Interface mutations in a nanobody modelled against UPF0235 protein D8676_09925

The starting nanobody covered a surface of the alphaproteobacterial UPF0235 protein D8676_09925 formed by a lysine- and arginine-rich helix, the loop after it, and an alanine- and leucine-rich face of the C-terminal helix. All structures and binding changes described here were predicted by computer, and none was measured.

Target sequence: MTACYRTRPDGLDLFVRLTPKSSVEAIDGLQETADGATHLAVRVRPVPEKGAANAALEKLLAKRLGLPKRAVSVVAGSTSRLKTVRLTGDAAELAEAVDAAIRLAEQGKGR

Starting nanobody: QVQLVESGGGLVQPGRSLRLSCAASGYTISDYRVAWYRQAPGKQRELVASIYYGGYTSYADSVKGRFTISRDNGKNTVYLQMNSLKPEDTAVYYCNVGMSEYWGQGTQVTVSS

Structure prediction before any mutation:
């Protein structure tokens, strides 16, 4: 299932809906946007200016997925809440890590 | 400054057990995905087991049912219990967390009859 990401030879592009200026930082699971596309919903604390929210997103994903900071980069949507985050590494390991994060978020919802 | 220290490796006979430790300082490991990797000579490093910030665990097929990853938050330490060891488990074992490019020296596990 390729709900919120696209596999690449050198990694994975993750489609994120970012909510900045939140009281918590969390990966909330899958969300469908108004156009029917599926994104990984993520909350971060910083305001959405001067790249602060993007940097917090990159840091949170690196921490939660177990990647070096340099392996996580916002490559599209830098001024938009809908972002593409490029994860560099073994594509299968990255997909497993993202799938695990989705499962953890779904468990928190009591699904 | 963040440090991870692997320990607990050794030389054991097939069928025996070892427990590896990954002690962390400088951050609270319960907030992170922590993973054990291994690398045998001449091979690429491979993922063995992961424990996630919510307690979810996953394993490589080759070690399922024999290895157990766990976490002691009070000691800020992650463990890998390795039971029913086989010669093909011989490798240097490393632990790693997000935010770090450091792989350390690891701890050698050698399973030989």
């Amino acid at each position: 299932m390729t709900a919120c990401y696209r596999t690449r030879p050198d990694g994975l592009d993750l489609f994120v809906r970012l909510t900045p200026k939140s009281s918590v930082e969390a990966i909330d699971g899958l969300q469908e946007t108004a156009d029917g596309a599926t994104h990984l919903a993520v909350r971060v604390r910083p305001v959405p200016e001067k790249g602060a929210a993007n940097a917090a997103l990159e840091k949170l994903l690196a921490k939660r997925l177990g990647l070096p900071k340099r392996a996580v980069s916002v490559v599209a949507g830098s001024t938009s809440r809908l972002k593409t985050v490029r994860l560099t590494g073994d594509a299968a390991e990255l997909a497993e890590a993202v799938d695990a994060a989705i499962r953890l978020a779904e468990q928190g919802k009591g699904r | 400054q963040v440090q991870l220290v692997e320990s607990g490796g050794g030389l054991v006979q097939p069928g025996r057990s070892l427990r590896l430790s990954c002690a962390a300082s400088g951050y609270t490991i319960s907030d992170y995905r922590v993973a054990w990797y291994r690398q045998a000579p001449g091979k690429q490093r491979e993922l063995v087991a992961s424990i996630y910030y919510g307690g979810y665990t996953s394993y490589a097929d080759s070690v399922k049912g024999r290895f157990t990853i766990s976490r002691d938050n009070g000691k800020n330490t992650v463990y890998l219990q390795m039971n029913s060891l086989k010669p093909e488990d011989t490798a240097v074992y490393y632990c790693n967390v997000g935010m770090s490019e450091y792989w350390g020296q690891g701890t050698q596990v050698t399973v030989s009859s």

Residues are numbered sequentially along each chain, not by an antibody scheme. All mutations were in the nanobody, and each mutant was compared with the working design, the best obtained up to that point.

1. R33->V replaced a CDR1 arginine that lay against target L65 and G66 and shared a backbone hydrogen bond with target K63. The mutant scored far below the working design and could not be docked reliably. Valine can form the same backbone bond, so the long, charged side chain was probably what mattered.

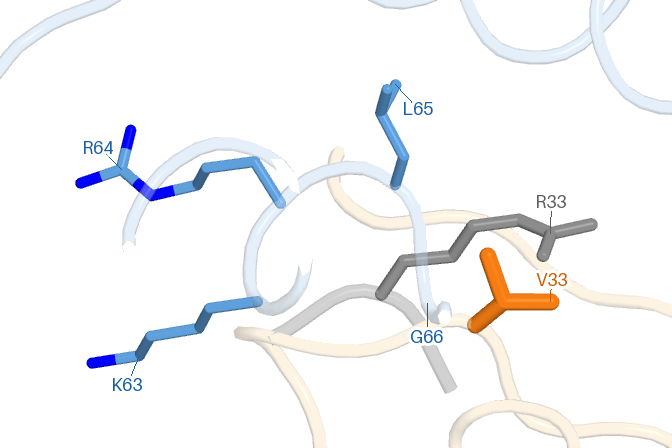
R33->V beside target K63, R64, L65 and G66, with the old side chain gray, the new one orange and target residues blue. Each close-up shows one of several predicted models, with close polar atoms joined by dashes; the text goes by what most predictions agree on, which may be fewer bonds.

2. E101->Q neutralized a CDR3 glutamate that contacted target P68 and formed a salt bridge with target R70. It was predicted to be very harmful, and the binding mode became uncertain. Glutamine is similar in shape, which pointed to the lost charge pairing as the cause.

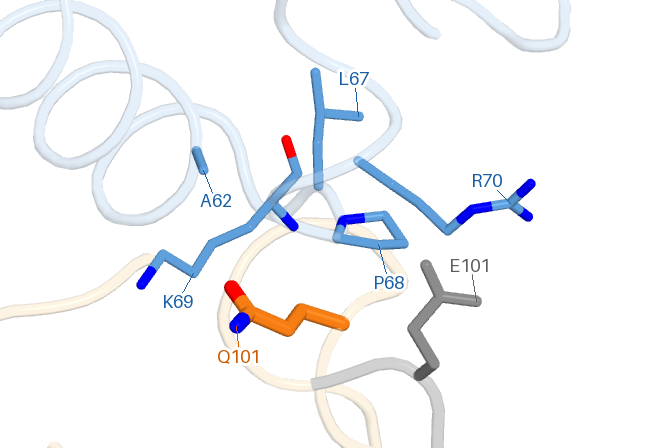
E101->Q laid onto the earlier pose, near target P68, K69 and R70.

3. Y53->K/S58->A changed two CDR2 residues: Y53 rested on target R64 and L104, while S58 only grazed target E96. The pair scored far below the working design, with no dependable placement. Lysine may have been repelled by R64, but the two effects were not separated.

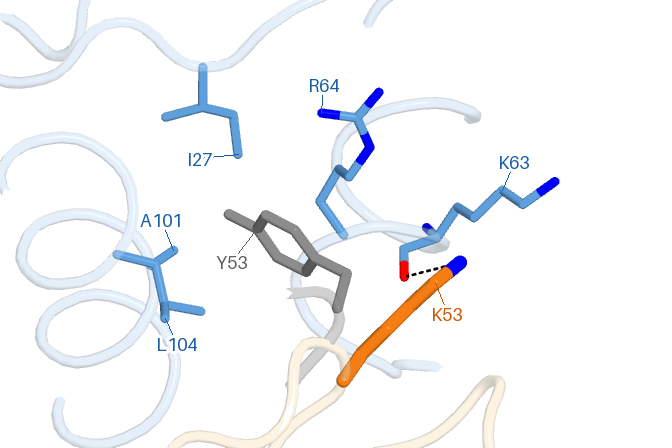
Y53->K with target K63, R64 and L104.

4. R33->S/Y53->D shortened both the arginine beside target L65 and G66 and the tyrosine against target R64 and L104. The prediction was strongly harmful and left the pose unresolved. Either small polar replacement could have removed necessary packing.

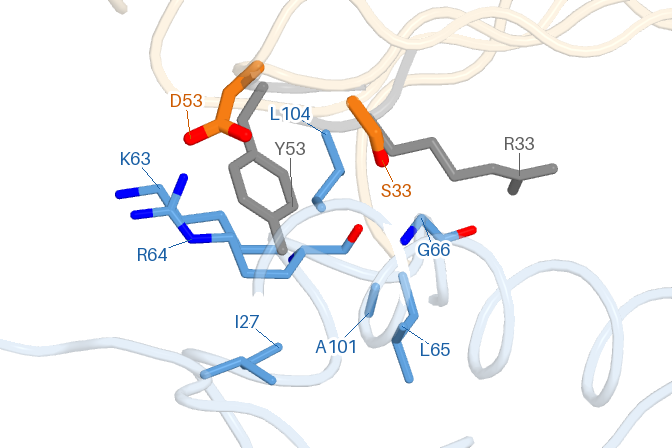
R33->S/Y53->D laid onto the earlier pose, with target K63, R64, L65, G66 and L104.

5. Y32->Q/Y52->V removed the CDR1 ring against target K63 and the CDR2 ring over target A97 and A100. This mutant scored far lower and had no credible docked position. Valine may have been too short to reach the alanines, although neither mutation was isolated here.

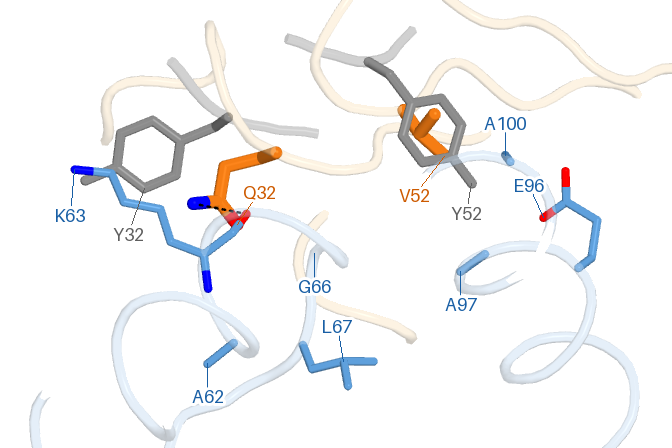
Y32->Q/Y52->V with target K63, E96, A97 and A100.

6. Y32->W enlarged the aromatic side chain that contacted target K63. It was predicted to be harmful, though less severely than the preceding mutations. The pose was uncertain, so crowding by the larger ring remained only a possible reason.

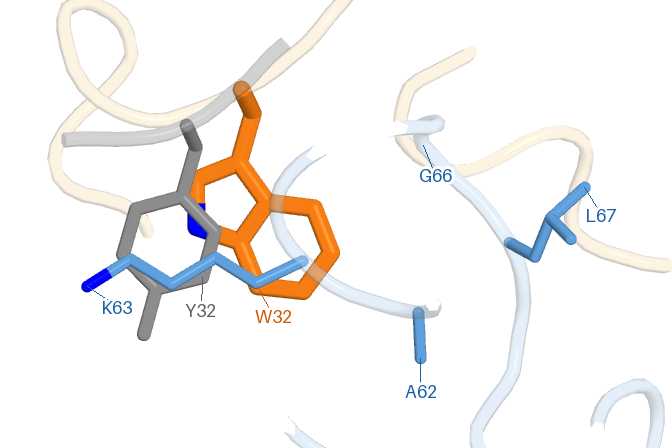
Y32->W near target A62, K63, G66 and L67.

7. Y53->D, on its own, put an acid in place of the ring lying on target R64 and L104. It scored far below the working design, without a trustworthy pose. Any attraction to R64 apparently failed to make up for the lost aromatic surface.

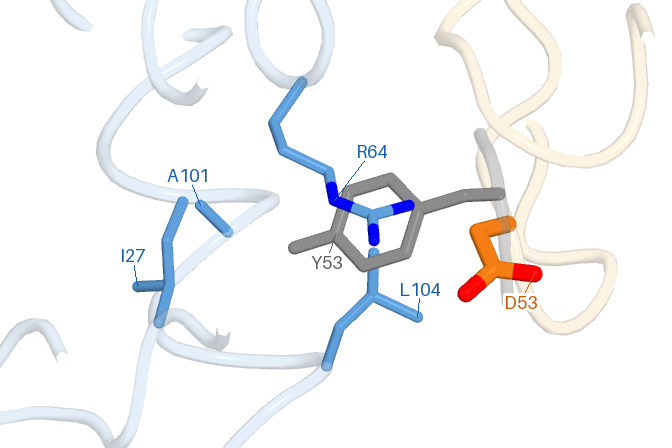
Y53->D laid onto the earlier pose, near target R64, A101 and L104.

8. Y32->F/Y56->F removed the hydroxyls from Y32, against target K63, and from CDR2 Y56, which covered target A100, R103 and L104 and hydrogen-bonded to R103. Together they were predicted to be very harmful. No reliable complex emerged, and the loss could not be assigned to either hydroxyl.

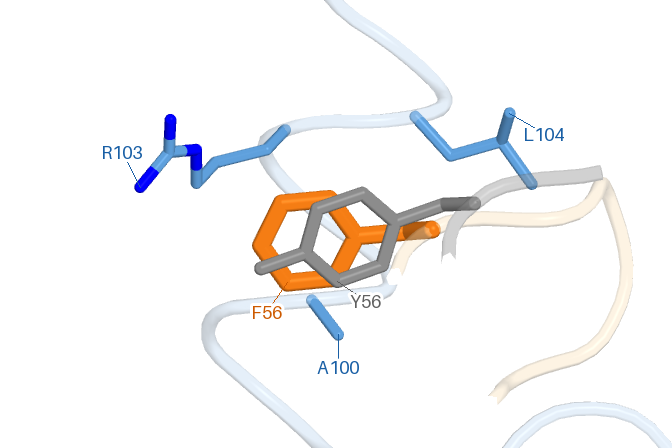
Y56->F with target A100, R103 and L104.

9. Y56->D placed a carboxylate where the tyrosine had met target A100, R103 and L104. The mutant scored far lower, and its placement was unclear. Although aspartate could in principle pair with R103, it was probably a poor match for the nonpolar alanine and leucine.

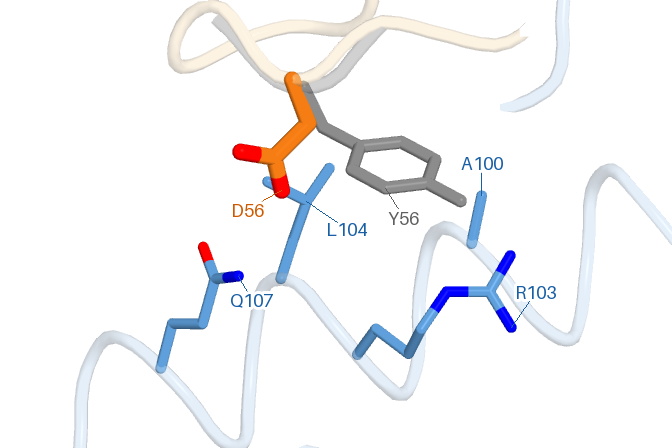
Y56->D laid onto the earlier pose, with target A100, R103, L104 and Q107.

10. Y56->V put a small, branched hydrophobic residue at the same site on target A100, R103 and L104. It scored above the working design and replaced it. Valine kept this packing without the hydrogen bond, and the pose shifted. Nanobody R33 gained a salt bridge and framework Y37 a hydrogen bond, both to target E93, while nanobody Y52 reached target E96. In exchange, nanobody D31 lost its backbone bond to target R64, and R33 lost its backbone bond to target K63 and its contact with L65. The compact side chain may have let the nanobody settle further onto the C-terminal helix.

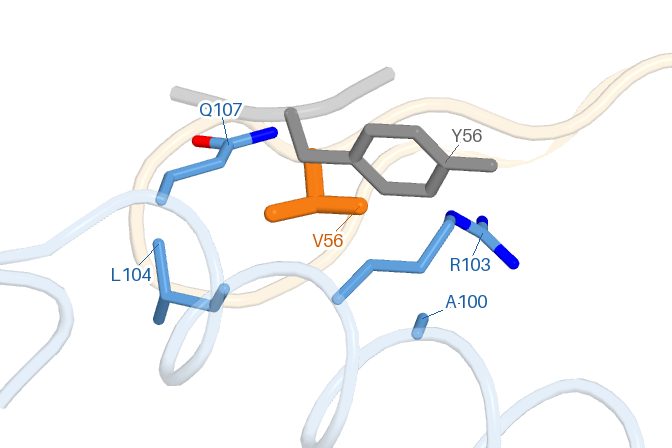
Y56->V with target A100, R103, L104 and Q107.

11. Y52->M/M99->I altered the tyrosine now covering target E96, A97 and A100, and the CDR3 methionine now against target L67, E93 and L94. The combination was predicted to be very harmful. Isoleucine kept the same neighbors, but M52 contacted only target L65 and A100. Nanobody R33 gained a salt bridge to target E96, and nanobody D31 left target K63. The altered packing at position 52 seemed the likelier cause.

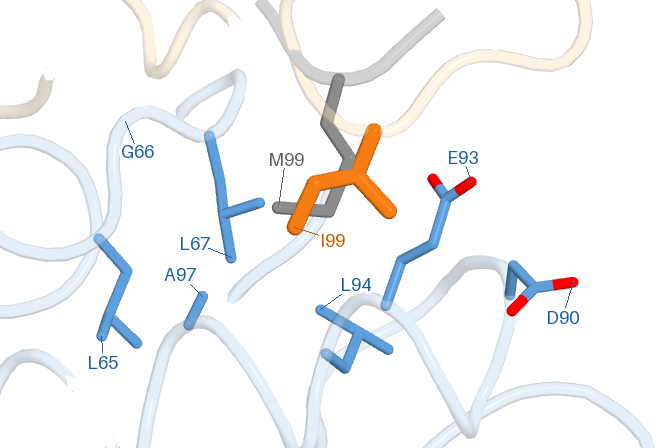
M99->I near target L67, E93, L94 and A97.

12. Y52->M alone exchanged the ring over target E96, A97 and A100 for a flexible chain. It too scored far below the working design. Methionine touched target L65, A97 and A100 but not E96, and nanobody D31 again lost target K63. This mutation was therefore sufficient for a large loss, perhaps because a flat ring covered the helix better.

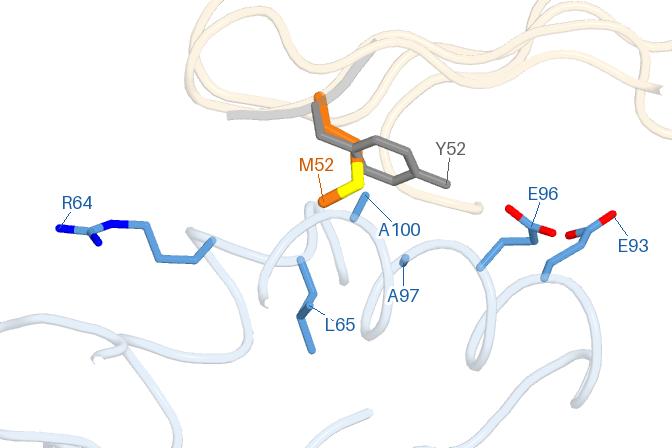
Y52->M with target L65, E96, A97 and A100.

13. G54->L added a side chain to a CDR2 glycine that made only marginal contact with target L104. The predicted effect was very harmful, with no well-defined pose. Leucine may have lacked room or disturbed a turn that needed glycine's flexibility.

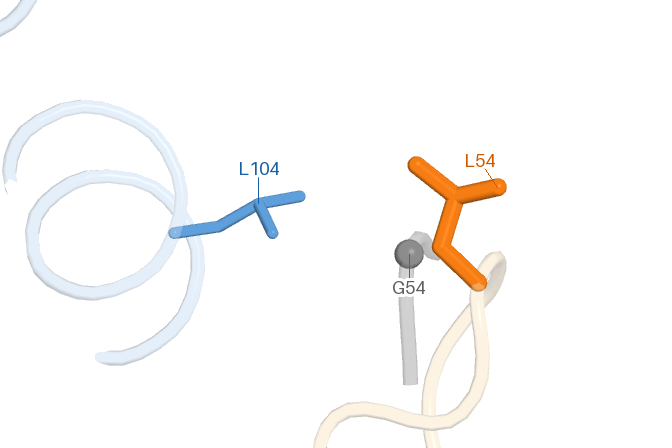
G54->L beside target L104.

14. Y52->S reduced the side chain on target E96, A97 and A100 to a small alcohol. The mutant scored far lower and could not be placed with confidence. A hydroxyl without the ring presumably left the alanines uncovered.

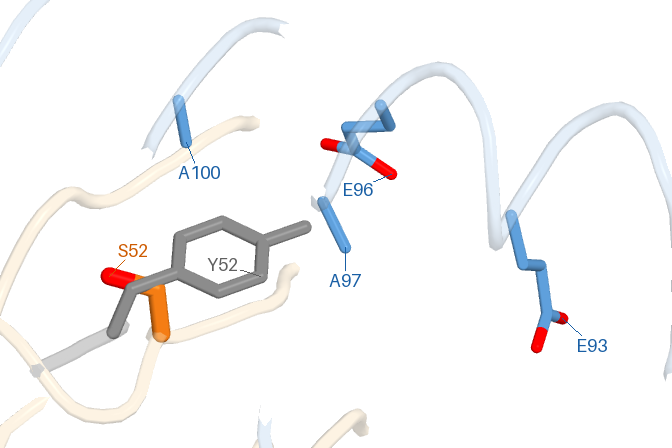
Y52->S with target E93, E96, A97 and A100.

15. Y53->L substituted an aliphatic residue for the tyrosine on target R64 and L104. This was predicted to be strongly harmful. Leucine contacted target K63 and R64 but no longer L104. Nanobody S50 gained a hydrogen bond to target E96, while nanobody D31 lost target K63. The ring was probably needed to span the two helices.

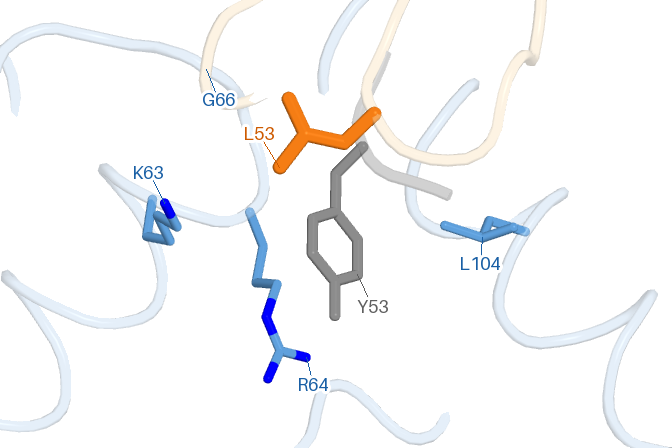
Y53->L with target K63, R64, G66 and L104.

16. Y32->Q/S58->Y changed a tyrosine that by now only brushed target G66 and a serine that contacted and hydrogen-bonded to target E96. The mutant scored above the working design and was carried forward. Y58 lay across target E96, A100 and R103, hydrogen-bonding to R103 and the A100 backbone, whereas Q32 merely skimmed target K63. Nanobody S50 gained a hydrogen bond to target E96, and nanobody M99 a backbone bond to target G66. The contacts suggested Y58 as the main contributor, but neither mutation was tested alone.

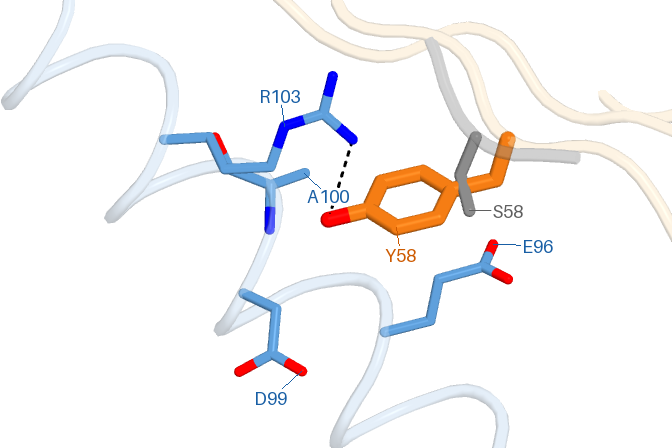
S58->Y with target E96, D99, A100 and R103.

17. Y58->I replaced the new tyrosine on target E96, A100 and R103 with a branched aliphatic residue. It scored far below the working design. Isoleucine retained only the E96 contact and made neither hydrogen bond, suggesting that tyrosine's reach and hydroxyl mattered.

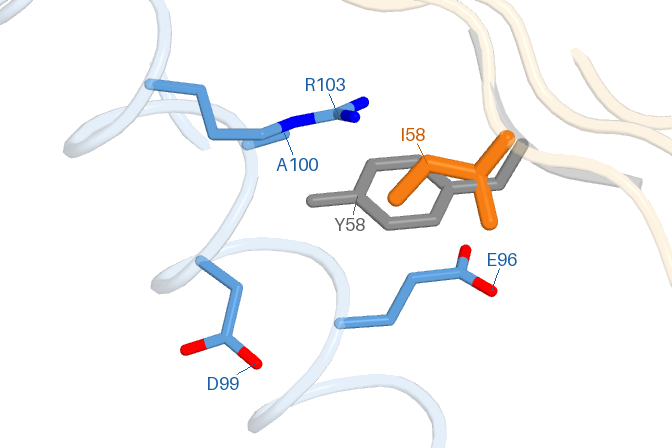
Y58->I with target E96, D99, A100 and R103.

18. V56->Y restored the original residue where valine contacted target A100, R103 and L104. The reversion was predicted to be very harmful, and docking became unreliable. Tyrosine may no longer have fitted the shifted pose, particularly with nanobody Y58 occupying the same part of the helix.

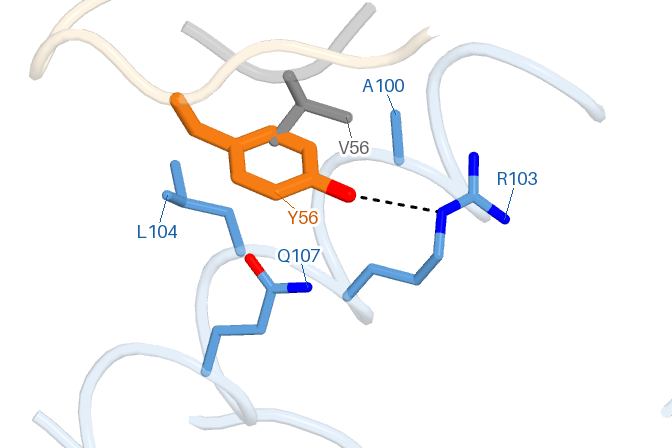
V56->Y with target A100, R103, L104 and Q107.

19. Y52->M/M99->I was applied to the newer working design, in which Y52 covered target E96, A97 and A100 and also hydrogen-bonded to E96. M99 lay against target L67, E93 and L94 and had its backbone bond to G66. The pair again scored far lower, this time without a reliable pose. Loss of the Y52 ring could account for this, leaving the effect of isoleucine unknown.

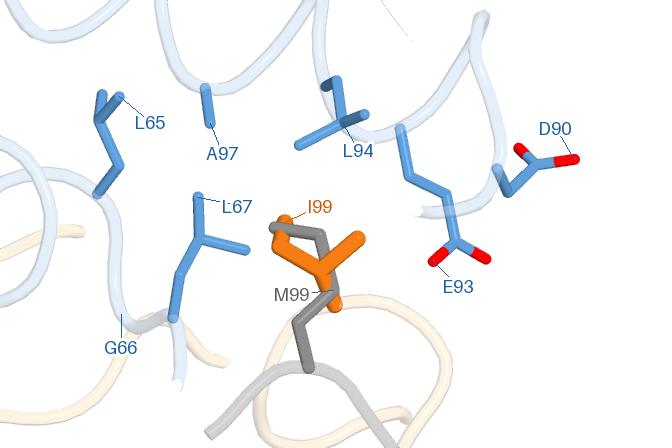
M99->I with target G66, L67, E93 and L94.

The best design was mutant 16, which carried Y32->Q/Y56->V/S58->Y. It scored far above the starting nanobody, and its interface was predicted with moderate confidence.

Final nanobody: QVQLVESGGGLVQPGRSLRLSCAASGYTISDQRVAWYRQAPGKQRELVASIYYGGVTYYADSVKGRFTISRDNGKNTVYLQMNSLKPEDTAVYYCNVGMSEYWGQGTQVTVSS

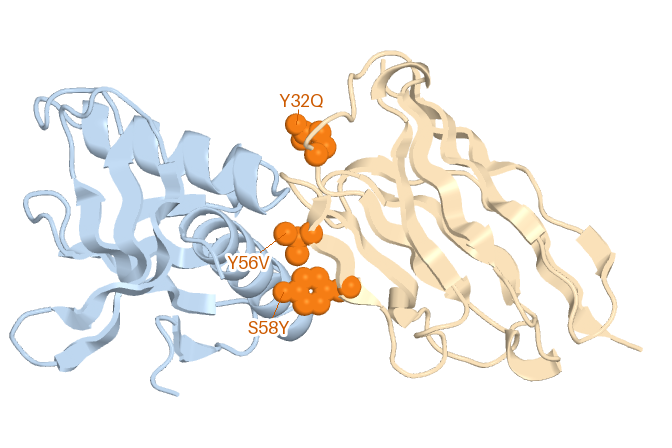
The final complex, with the target pale blue, the nanobody pale orange and side chains that differ from the start as orange spheres.

The predictions favored a binder that covered the target's C-terminal helix from E93 to L104, mainly with CDR2. They favored tyrosines at nanobody position 52 over target E96, A97 and A100, at 53 across target R64 and L104, and at 58 along target E96, A100 and R103. Position 56 did best with a compact hydrophobic valine, and position 54 with glycine. Hydrogen bonds from nanobody Y37 to target E93, S50 and Y52 to target E96, and the T57 backbone and Y58 to target R103 complemented this packing. Nanobody M99 covered target L67, E93 and L94, although its side chain was never varied alone. The predictions argued against non-aromatic replacements for the three CDR2 tyrosines, aspartate at 53 or 56, and added bulk at 54 or 56. They also disfavored tryptophan at 32 and removing the charged side chains of nanobody R33 or E101, although those mutations were tested only before the pose shifted.